# Reshaping a nanobody's interface with a YCII-related domain

The target is a YCII-related domain-containing protein, or possibly one domain of it: MKYALLLMGHKQDPSCGAEGGADPEAFFAFDREITEAGIVVSSFALEDPDQGVWVGSDDRGERIVSSGPFAEVQEFVGGTYIIDVADLDEAIEWARRSPGSEPGGHVEIRPVAPY

The starting binder is a 115-residue nanobody: QVQLQESGGGLVQPGGSLRLSCAASGSYFEYLSVGWYRQPPGKQREWVATINSRGIPTYADSVKGRFAISRDNAKNTVYLQMNDLKPEDTAVYYCNAGYGTYRSWGQGTQVTVSS

The site offers several kinds of chemistry. Target P24, F27 and F28 form a nonpolar patch on a helix, while L7, M8 and F76 lie in strands. A loop running from target E47 to Q51 is acidic and rich in hydrogen-bonding groups.

All structures and binding effects here are computed, and none is an experimental observation. Each mutant is built on, and compared with, the best design so far, called the incumbent. Residues are numbered sequentially along each chain, without an antibody numbering scheme.

## 1. Y31L, S33D and S104H

The first mutant puts leucine and aspartate in the binder's CDR1 and histidine in its CDR3. The starting design has no reliable placement on the target, so the old residues' contacts are unknown.

Assuming the binder acquires these changes, the complex is predicted to be less stable. The mutant cannot be placed either, leaving the decline unexplained.

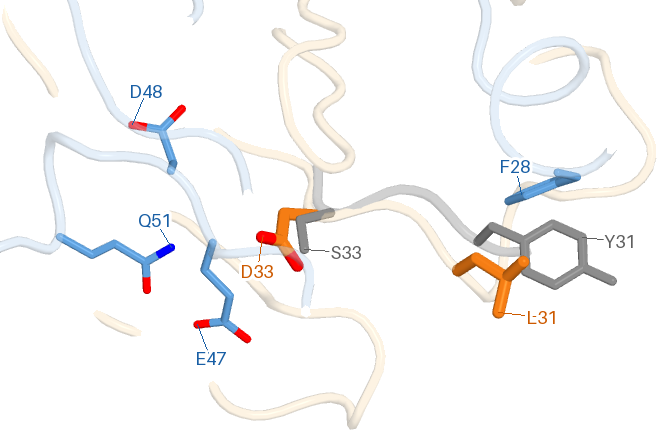
Binder S33D and Y31L are shown with old side chains in gray, new ones in orange, and target F28, E47, D48 and Q51 in blue. The close-ups each come from a single predicted structure, whose polar contacts are dashed; the text counts only contacts that most of the models share.

## 2. Y28A and Y99F

Two binder tyrosines with unknown partners are trimmed: Y28 in CDR1 loses its ring, and Y99 in CDR3 its hydroxyl.

Applied to this binder, the pair is predicted to be roughly neutral for binding. Binder A28 rests against target P24, and binder F99 against target P24, F27 and F28. Phenylalanine plausibly suits that nonpolar patch, but the contacts bring no net gain, and the starting design stays.

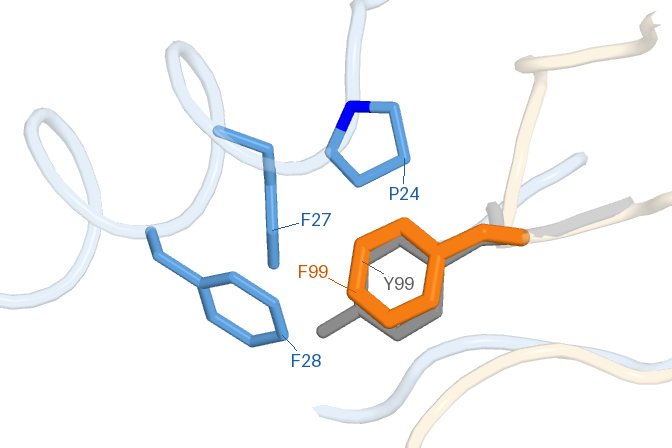
Binder Y99F is shown with target P24, F27 and F28.

## 3. Y28K, Y31A and S104Y

CDR1 gives up two aromatic rings while CDR3 gains one, again at positions without established contacts.

Introduced into the binder, these changes compromise predicted affinity. No dependable binding arrangement emerges to show why.

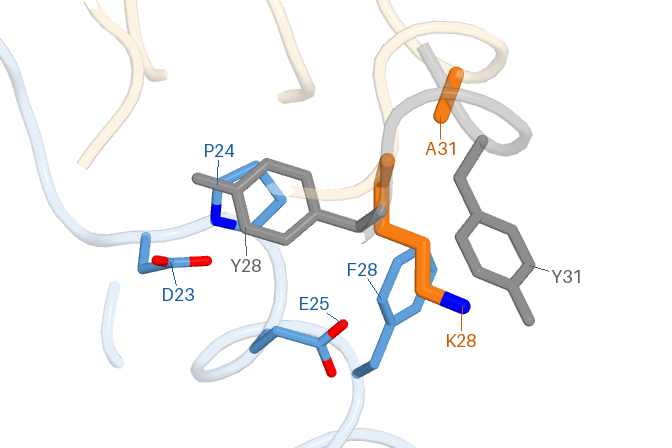
Binder Y28K and Y31A appear with target D23, P24, E25 and F28.

## 4. S27Y, Y99I and Y102H

CDR1 gains a tyrosine, while two in CDR3 become isoleucine and histidine. What the old residues touch is uncertain.

This mutant looks like a step backward in the predictions. Its position on the target is unresolved, and so is the cause.

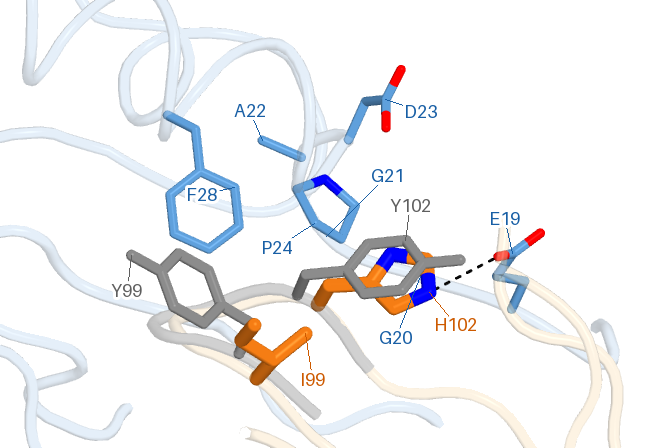
Binder Y102H and Y99I appear with target E19 through P24 and F28.

## 5. T50N, G98F and Y99F

An amide replaces threonine in CDR2, and CDR3 receives adjacent phenylalanines. None of the old residues has a known partner.

With these changes, the complex is expected to be more stable, and the mutant becomes the incumbent. Binder N50 hydrogen-bonds to target Q51. Binder F98 lies against target E47, D48, P49 and F76, while binder F99 meets target P24 and F28.

A ring in place of glycine supplies new packing surface, and the two phenylalanines may anchor CDR3 between the acidic loop and the helix. No single change can take the credit.

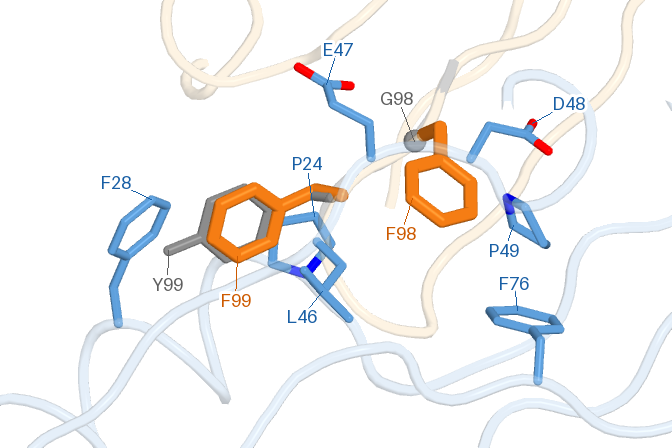
Binder Y99F and G98F are shown with target P24, F28, L46 through P49 and F76.

## 6. F98L, F99M and T101L

Both new rings become nonaromatic: binder F98, which touches the target's acidic loop and F76, and binder F99, which touches its helix. Binder T101 contacts target L7, M8 and G9 and hydrogen-bonds to the backbone of target A22.

The combination is predicted to be detrimental to binding, and the binder's placement becomes uncertain. Hydrophobicity alone may not replace flat rings and a hydrogen-bonding side chain.

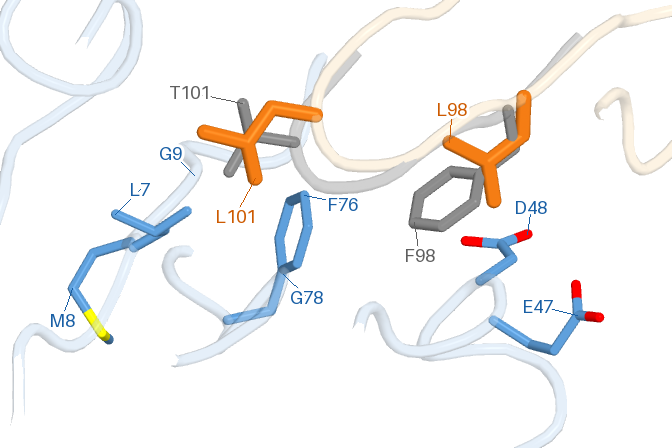
Binder T101L and F98L appear with target L7, M8, G9, E47, D48 and F76.

## 7. N96H and T101L

Binder N96 only grazes target D48. Binder T101, held against the target's L7 to G9 strand and A22 backbone, again becomes leucine.

These changes lower the computed affinity and leave no trustworthy contacts. Both phenylalanines are intact this time, so leucine's inability to form a side-chain hydrogen bond is a suspect, though the bulkier histidine could also be responsible.

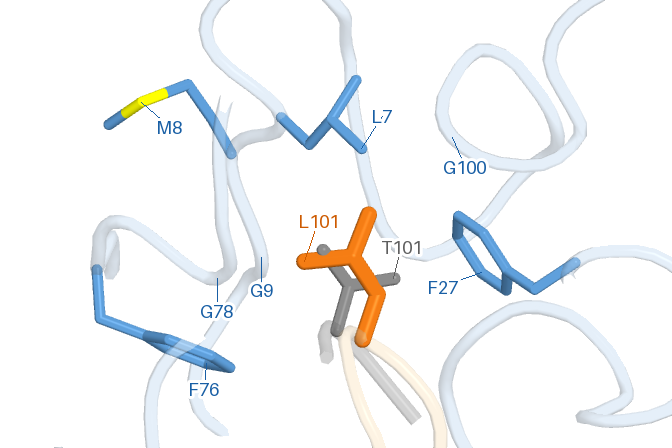
Binder T101L is shown with target L7, M8, G9, F27 and F76.

## 8. Y31S, S33R and N50Q

Binder Y31 leans on target F28, while binder S33 and N50 hydrogen-bond to target E47 and Q51, respectively. The first side chain shrinks and the others lengthen.

As modelled, this mutant looks like a long step backward, with no settled binding geometry. Arginine near glutamate sounds attractive, but it may not fit where serine does. Removing the ring and extending the amide could add to the cost.

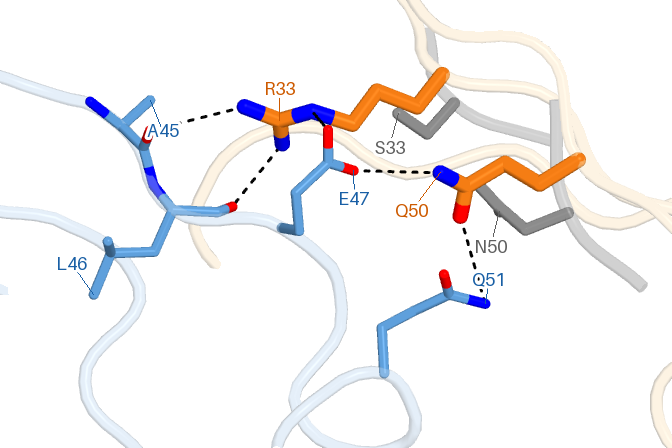
Binder S33R and N50Q appear with target A45, L46, E47 and Q51.

## 9. Y31L, N50T and N52Y

Binder Y31 touches target F28, binder N50 bonds to target Q51, and binder N52 brushes target E47. Here position 50 returns to its starting threonine.

Should the binder acquire all three changes, the complex is predicted to be far less stable. The new contacts cannot be read reliably. A bulky tyrosine may crowd the acidic loop, or leucine may cover target F28 less well, but the effects cannot be separated.

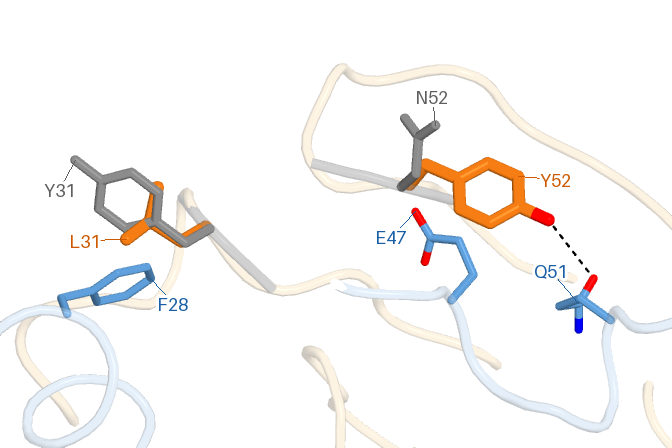
Binder N52Y and Y31L are shown with target F28, E47 and Q51.

## 10. S33R, F98N and T101N

Arginine replaces binder S33, the partner of target E47. Asparagines replace binder F98, against the target's acidic loop and F76, and binder T101, against target L7 to G9.

Applied together, the changes are predicted to harm binding, and no convincing arrangement remains. Crowding at binder position 33 and lost packing at 98 are plausible causes, although no change is tested alone.

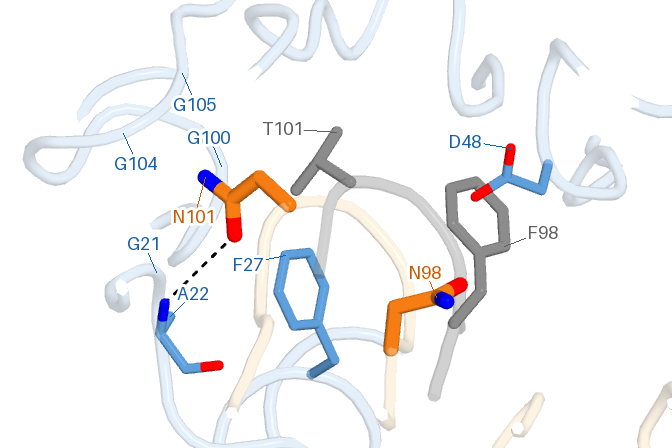
Binder T101N and F98N appear with target G21, A22, F27, D48 and G100.

## 11. N96E, F98P and R103K

Binder N96 skims target D48, and binder F98 covers the same loop. Binder R103 forms salt bridges with target D48 and D50, and its backbone hydrogen-bonds to that of target G20.

Introduced into the binder, this set severely compromises predicted affinity. With no secure placement, the reasons are guesses: glutamate may repel the acidic loop, proline removes an aromatic ring and constrains CDR3, and lysine keeps arginine's charge but not its geometry.

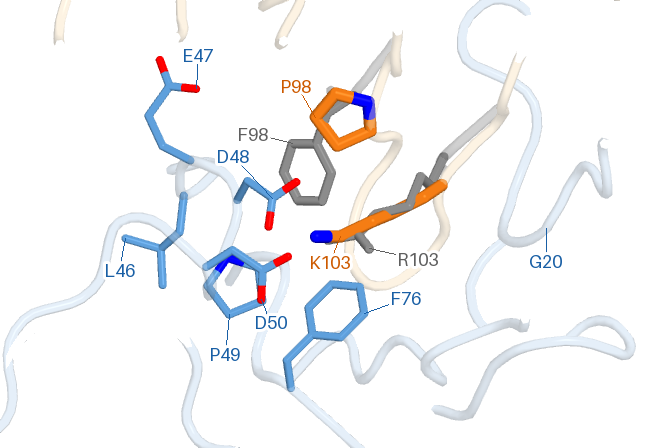
Binder R103K and F98P are laid onto the incumbent's pose, with target G20, L46 through D50 and F76.

## 12. Y31L and Y102F

Binder Y31 sits against target F28. Binder Y102 hydrogen-bonds to target E19 and lies along that residue and target G21 to P24.

This conservative mutant looks like a setback in the predictions. Binder L31 still touches target F28, but binder F102 retains only target A22 and P24. Elsewhere, binder Q1 leaves target E19, and binder Y28 gains a hydrogen bond to target D23. Losing the hydroxyl at binder position 102 probably loosens the hold on this loop in the present pose, though Y31L may contribute.

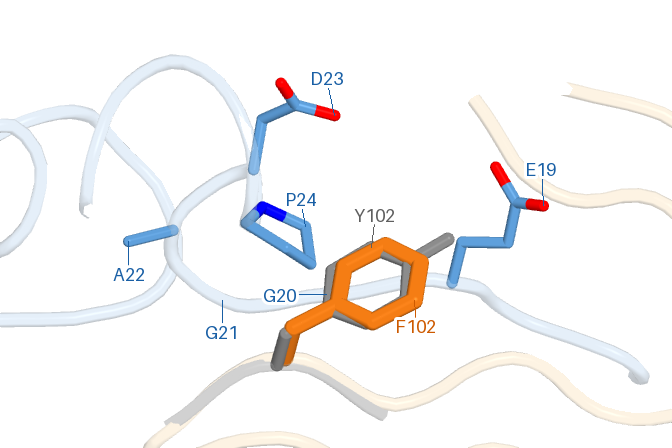
Binder Y102F is shown with target E19 through P24.

## 13. S33W, F99L and S104T

Binder S33 bonds to target E47, binder F99 packs against target P24 and F28, and binder S104 lightly contacts target A18 and E19.

Assuming these changes are made, the modelled complex is much less stable, and its geometry is unclear. Tryptophan may be too large for the serine's place, while leucine may match the helical patch less well than phenylalanine.

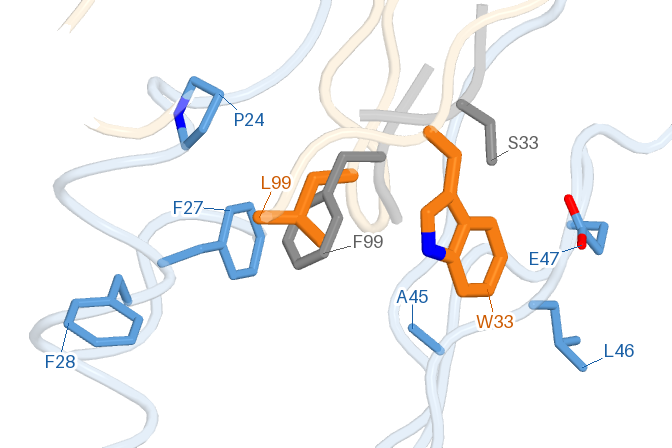
Binder F99L and S33W appear with target P24, F27, F28 and A45 through E47.

## 14. G100D and S104D

Aspartates enter two lightly engaged CDR3 positions. Binder G100 just reaches target L46, F76 and G78, and binder S104 grazes target A18 and E19.

The pair is predicted to be detrimental to binding, and the mutant cannot be positioned with confidence. One carboxylate may face mostly nonpolar surroundings, and the other may repel target E19.

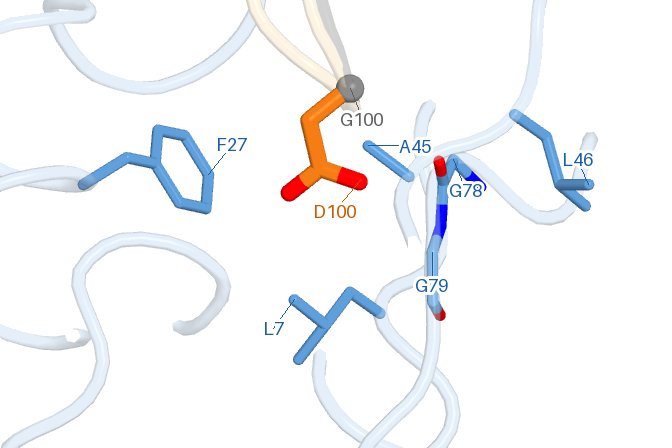
Binder G100D is shown with target L7, F27, L46 and G78.

## 15. Y28R, F98N and Y102T

Three binder aromatics give way to polar side chains. Y28 touches target E25 and F28, F98 touches the target's acidic loop and F76, and Y102 follows target E19 and G21 to P24.

The changes reduce the expected affinity and leave the interface undefined. Any attraction between arginine and target E25 apparently fails to repay the lost ring packing.

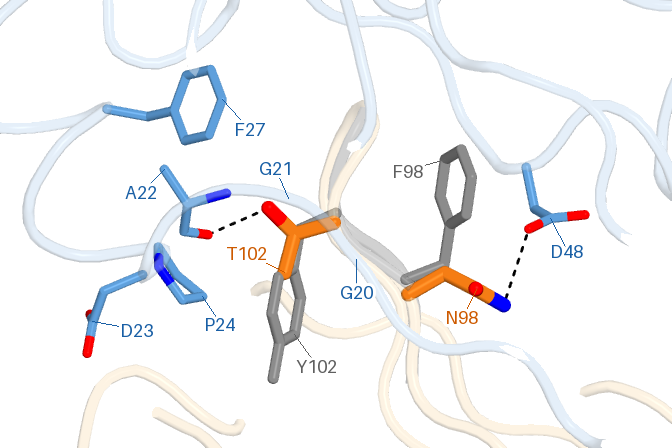
Binder Y102T and F98N appear with target G20 through P24, F27 and D48.

## 16. Y28K and S33Y

In CDR1, lysine replaces the ring against target E25 and F28, and tyrosine replaces the serine bonded to target E47.

Computationally, this mutant looks like a major step backward. It yields no reliable contacts, but every mutant with a large side chain at binder position 33 has fared worse, suggesting limited room there. Losing the binder's Y28 ring may matter too.

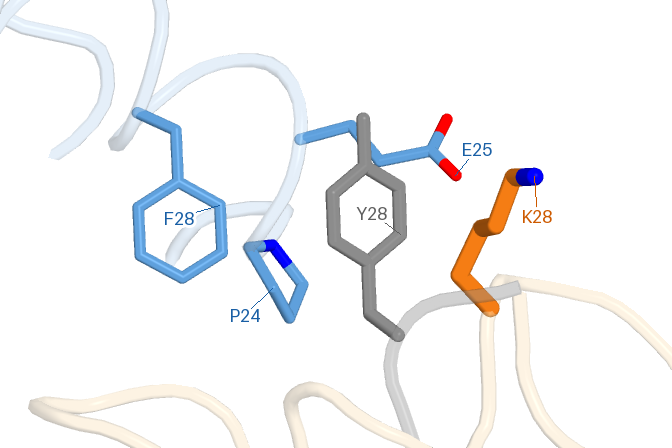
Binder Y28K is shown with target P24, E25 and F28.

## 17. T101N and R103Y

Binder T101 contacts target L7 to G9 and the A22 backbone. Binder R103 pairs with target D48 and D50 and makes a backbone hydrogen bond with target G20. The changes keep position 101 polar and exchange a charge for a ring at 103.

With both changes, the complex is predicted to be far more stable, and this mutant becomes the incumbent. The pose shifts. Binder N101 touches target L7 and M8 and hydrogen-bonds to the backbones of target M8 and G100. Binder Y103 packs against target K11, D48, P49 and F76 and hydrogen-bonds to D48.

Binder S33 now meets target D48. In the binder's framework, Y37 bonds to target K11 and W47 reaches target P69. Meanwhile, binder Q1 and Y102 release target E19, so that contact appears dispensable in this pose.

Tyrosine may outdo the salt bridges by combining broad packing with a polar bond, while asparagine's amide suits exposed backbone groups. The gain belongs to the pair.

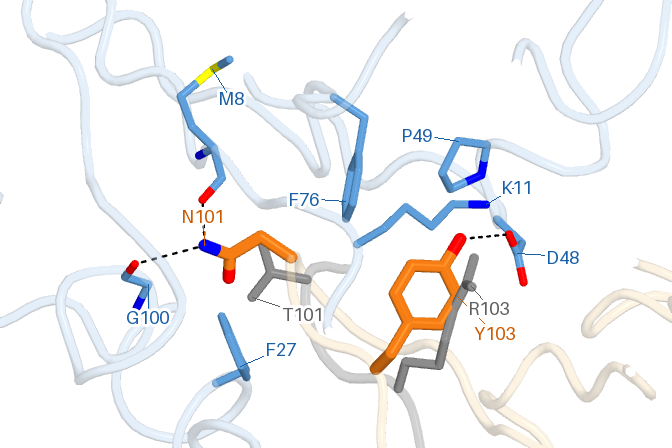
Binder T101N and R103Y appear with target M8, K11, D48, P49, F76 and G100.

## 18. N50T, P57V and G100A

Binder N50 now hydrogen-bonds to target D48 and Q51 and packs against target D50 and Q51. Binder P57 has no consistent partner, and binder G100 only brushes target F27 and G78.

Applied to this binder, the changes are predicted to be beneficial, and all are carried forward. Binder T50 packs against target D48 and Q51, with a backbone hydrogen bond to the latter. Binder V57 grazes target Q51, which neighbouring binder T58 now both touches and hydrogen-bonds. Binder A100 rests on target F27.

Alanine's methyl may fill a small gap, and removing proline may let CDR2 settle around target Q51. N50T also occurs in the unsuccessful ninth mutant, a reminder that a combination's result does not settle the value of each change.

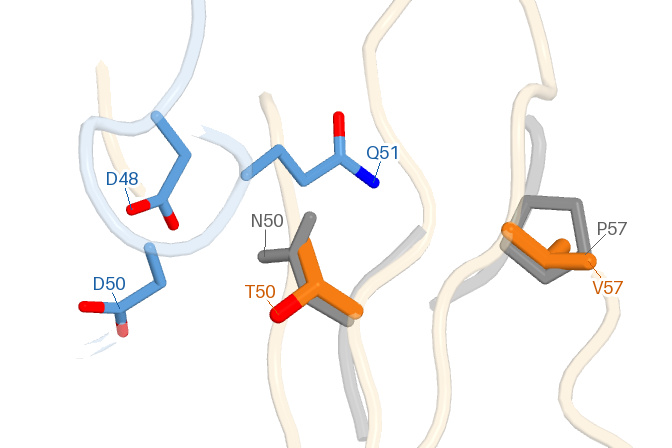
Binder N50T and P57V are shown with target D48, D50 and Q51.

## What this target wants from a binder

The best design overall is mutant 18: QVQLQESGGGLVQPGGSLRLSCAASGSYFEYLSVGWYRQPPGKQREWVATINSRGIVTYADSVKGRFAISRDNAKNTVYLQMNDLKPEDTAVYYCNAFFANYYSWGQGTQVTVSS

It carries P57V, G98F, Y99F, G100A, T101N and R103Y, with position 50 back at threonine. Its predicted binding is far better than the starting design's, and its interface is modelled with confidence.

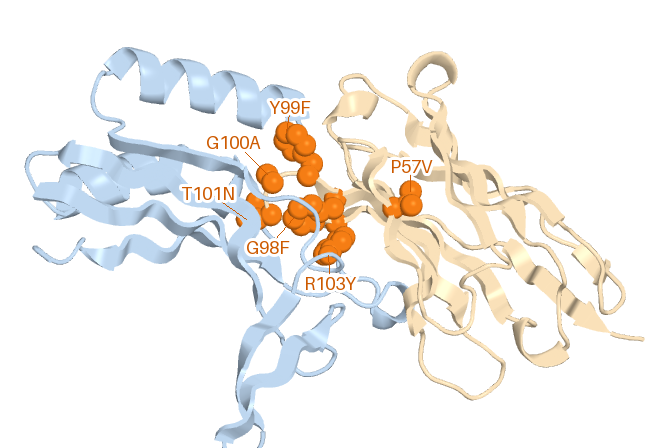
The whole final complex shows the target in pale blue, the binder in pale orange, and side chains that differ from the start as orange spheres.

The predictions favor an aromatic CDR3. Binder F98 and Y103 share target D48, P49 and F76, while binder F99 covers target P24, F27 and F28. Between these rings, they favor a small nonpolar residue at binder position 100 and an amide at 101 that can bond to target backbone. Binder Y102 ends up against target G21, A22 and F27, among others, and hydrogen-bonds to the backbones of target P99, G100 and E102.

Around this core, binder Y28 and Y31 add rings against target F28. The acidic loop is served by compact, neutral polar residues: binder S33 and S53 bond to target E47, and binder T50, N52 and T58 engage target Q51. Matching its negative charge with arginine appears unnecessary.

The predictions disfavor combinations that put bulk at binder position 33, aspartate at 100 or leucine at 101, or that strip the rings from 31, 98, 99 or 102. Since every mutant carries several changes, these are tendencies, with no position tested in isolation.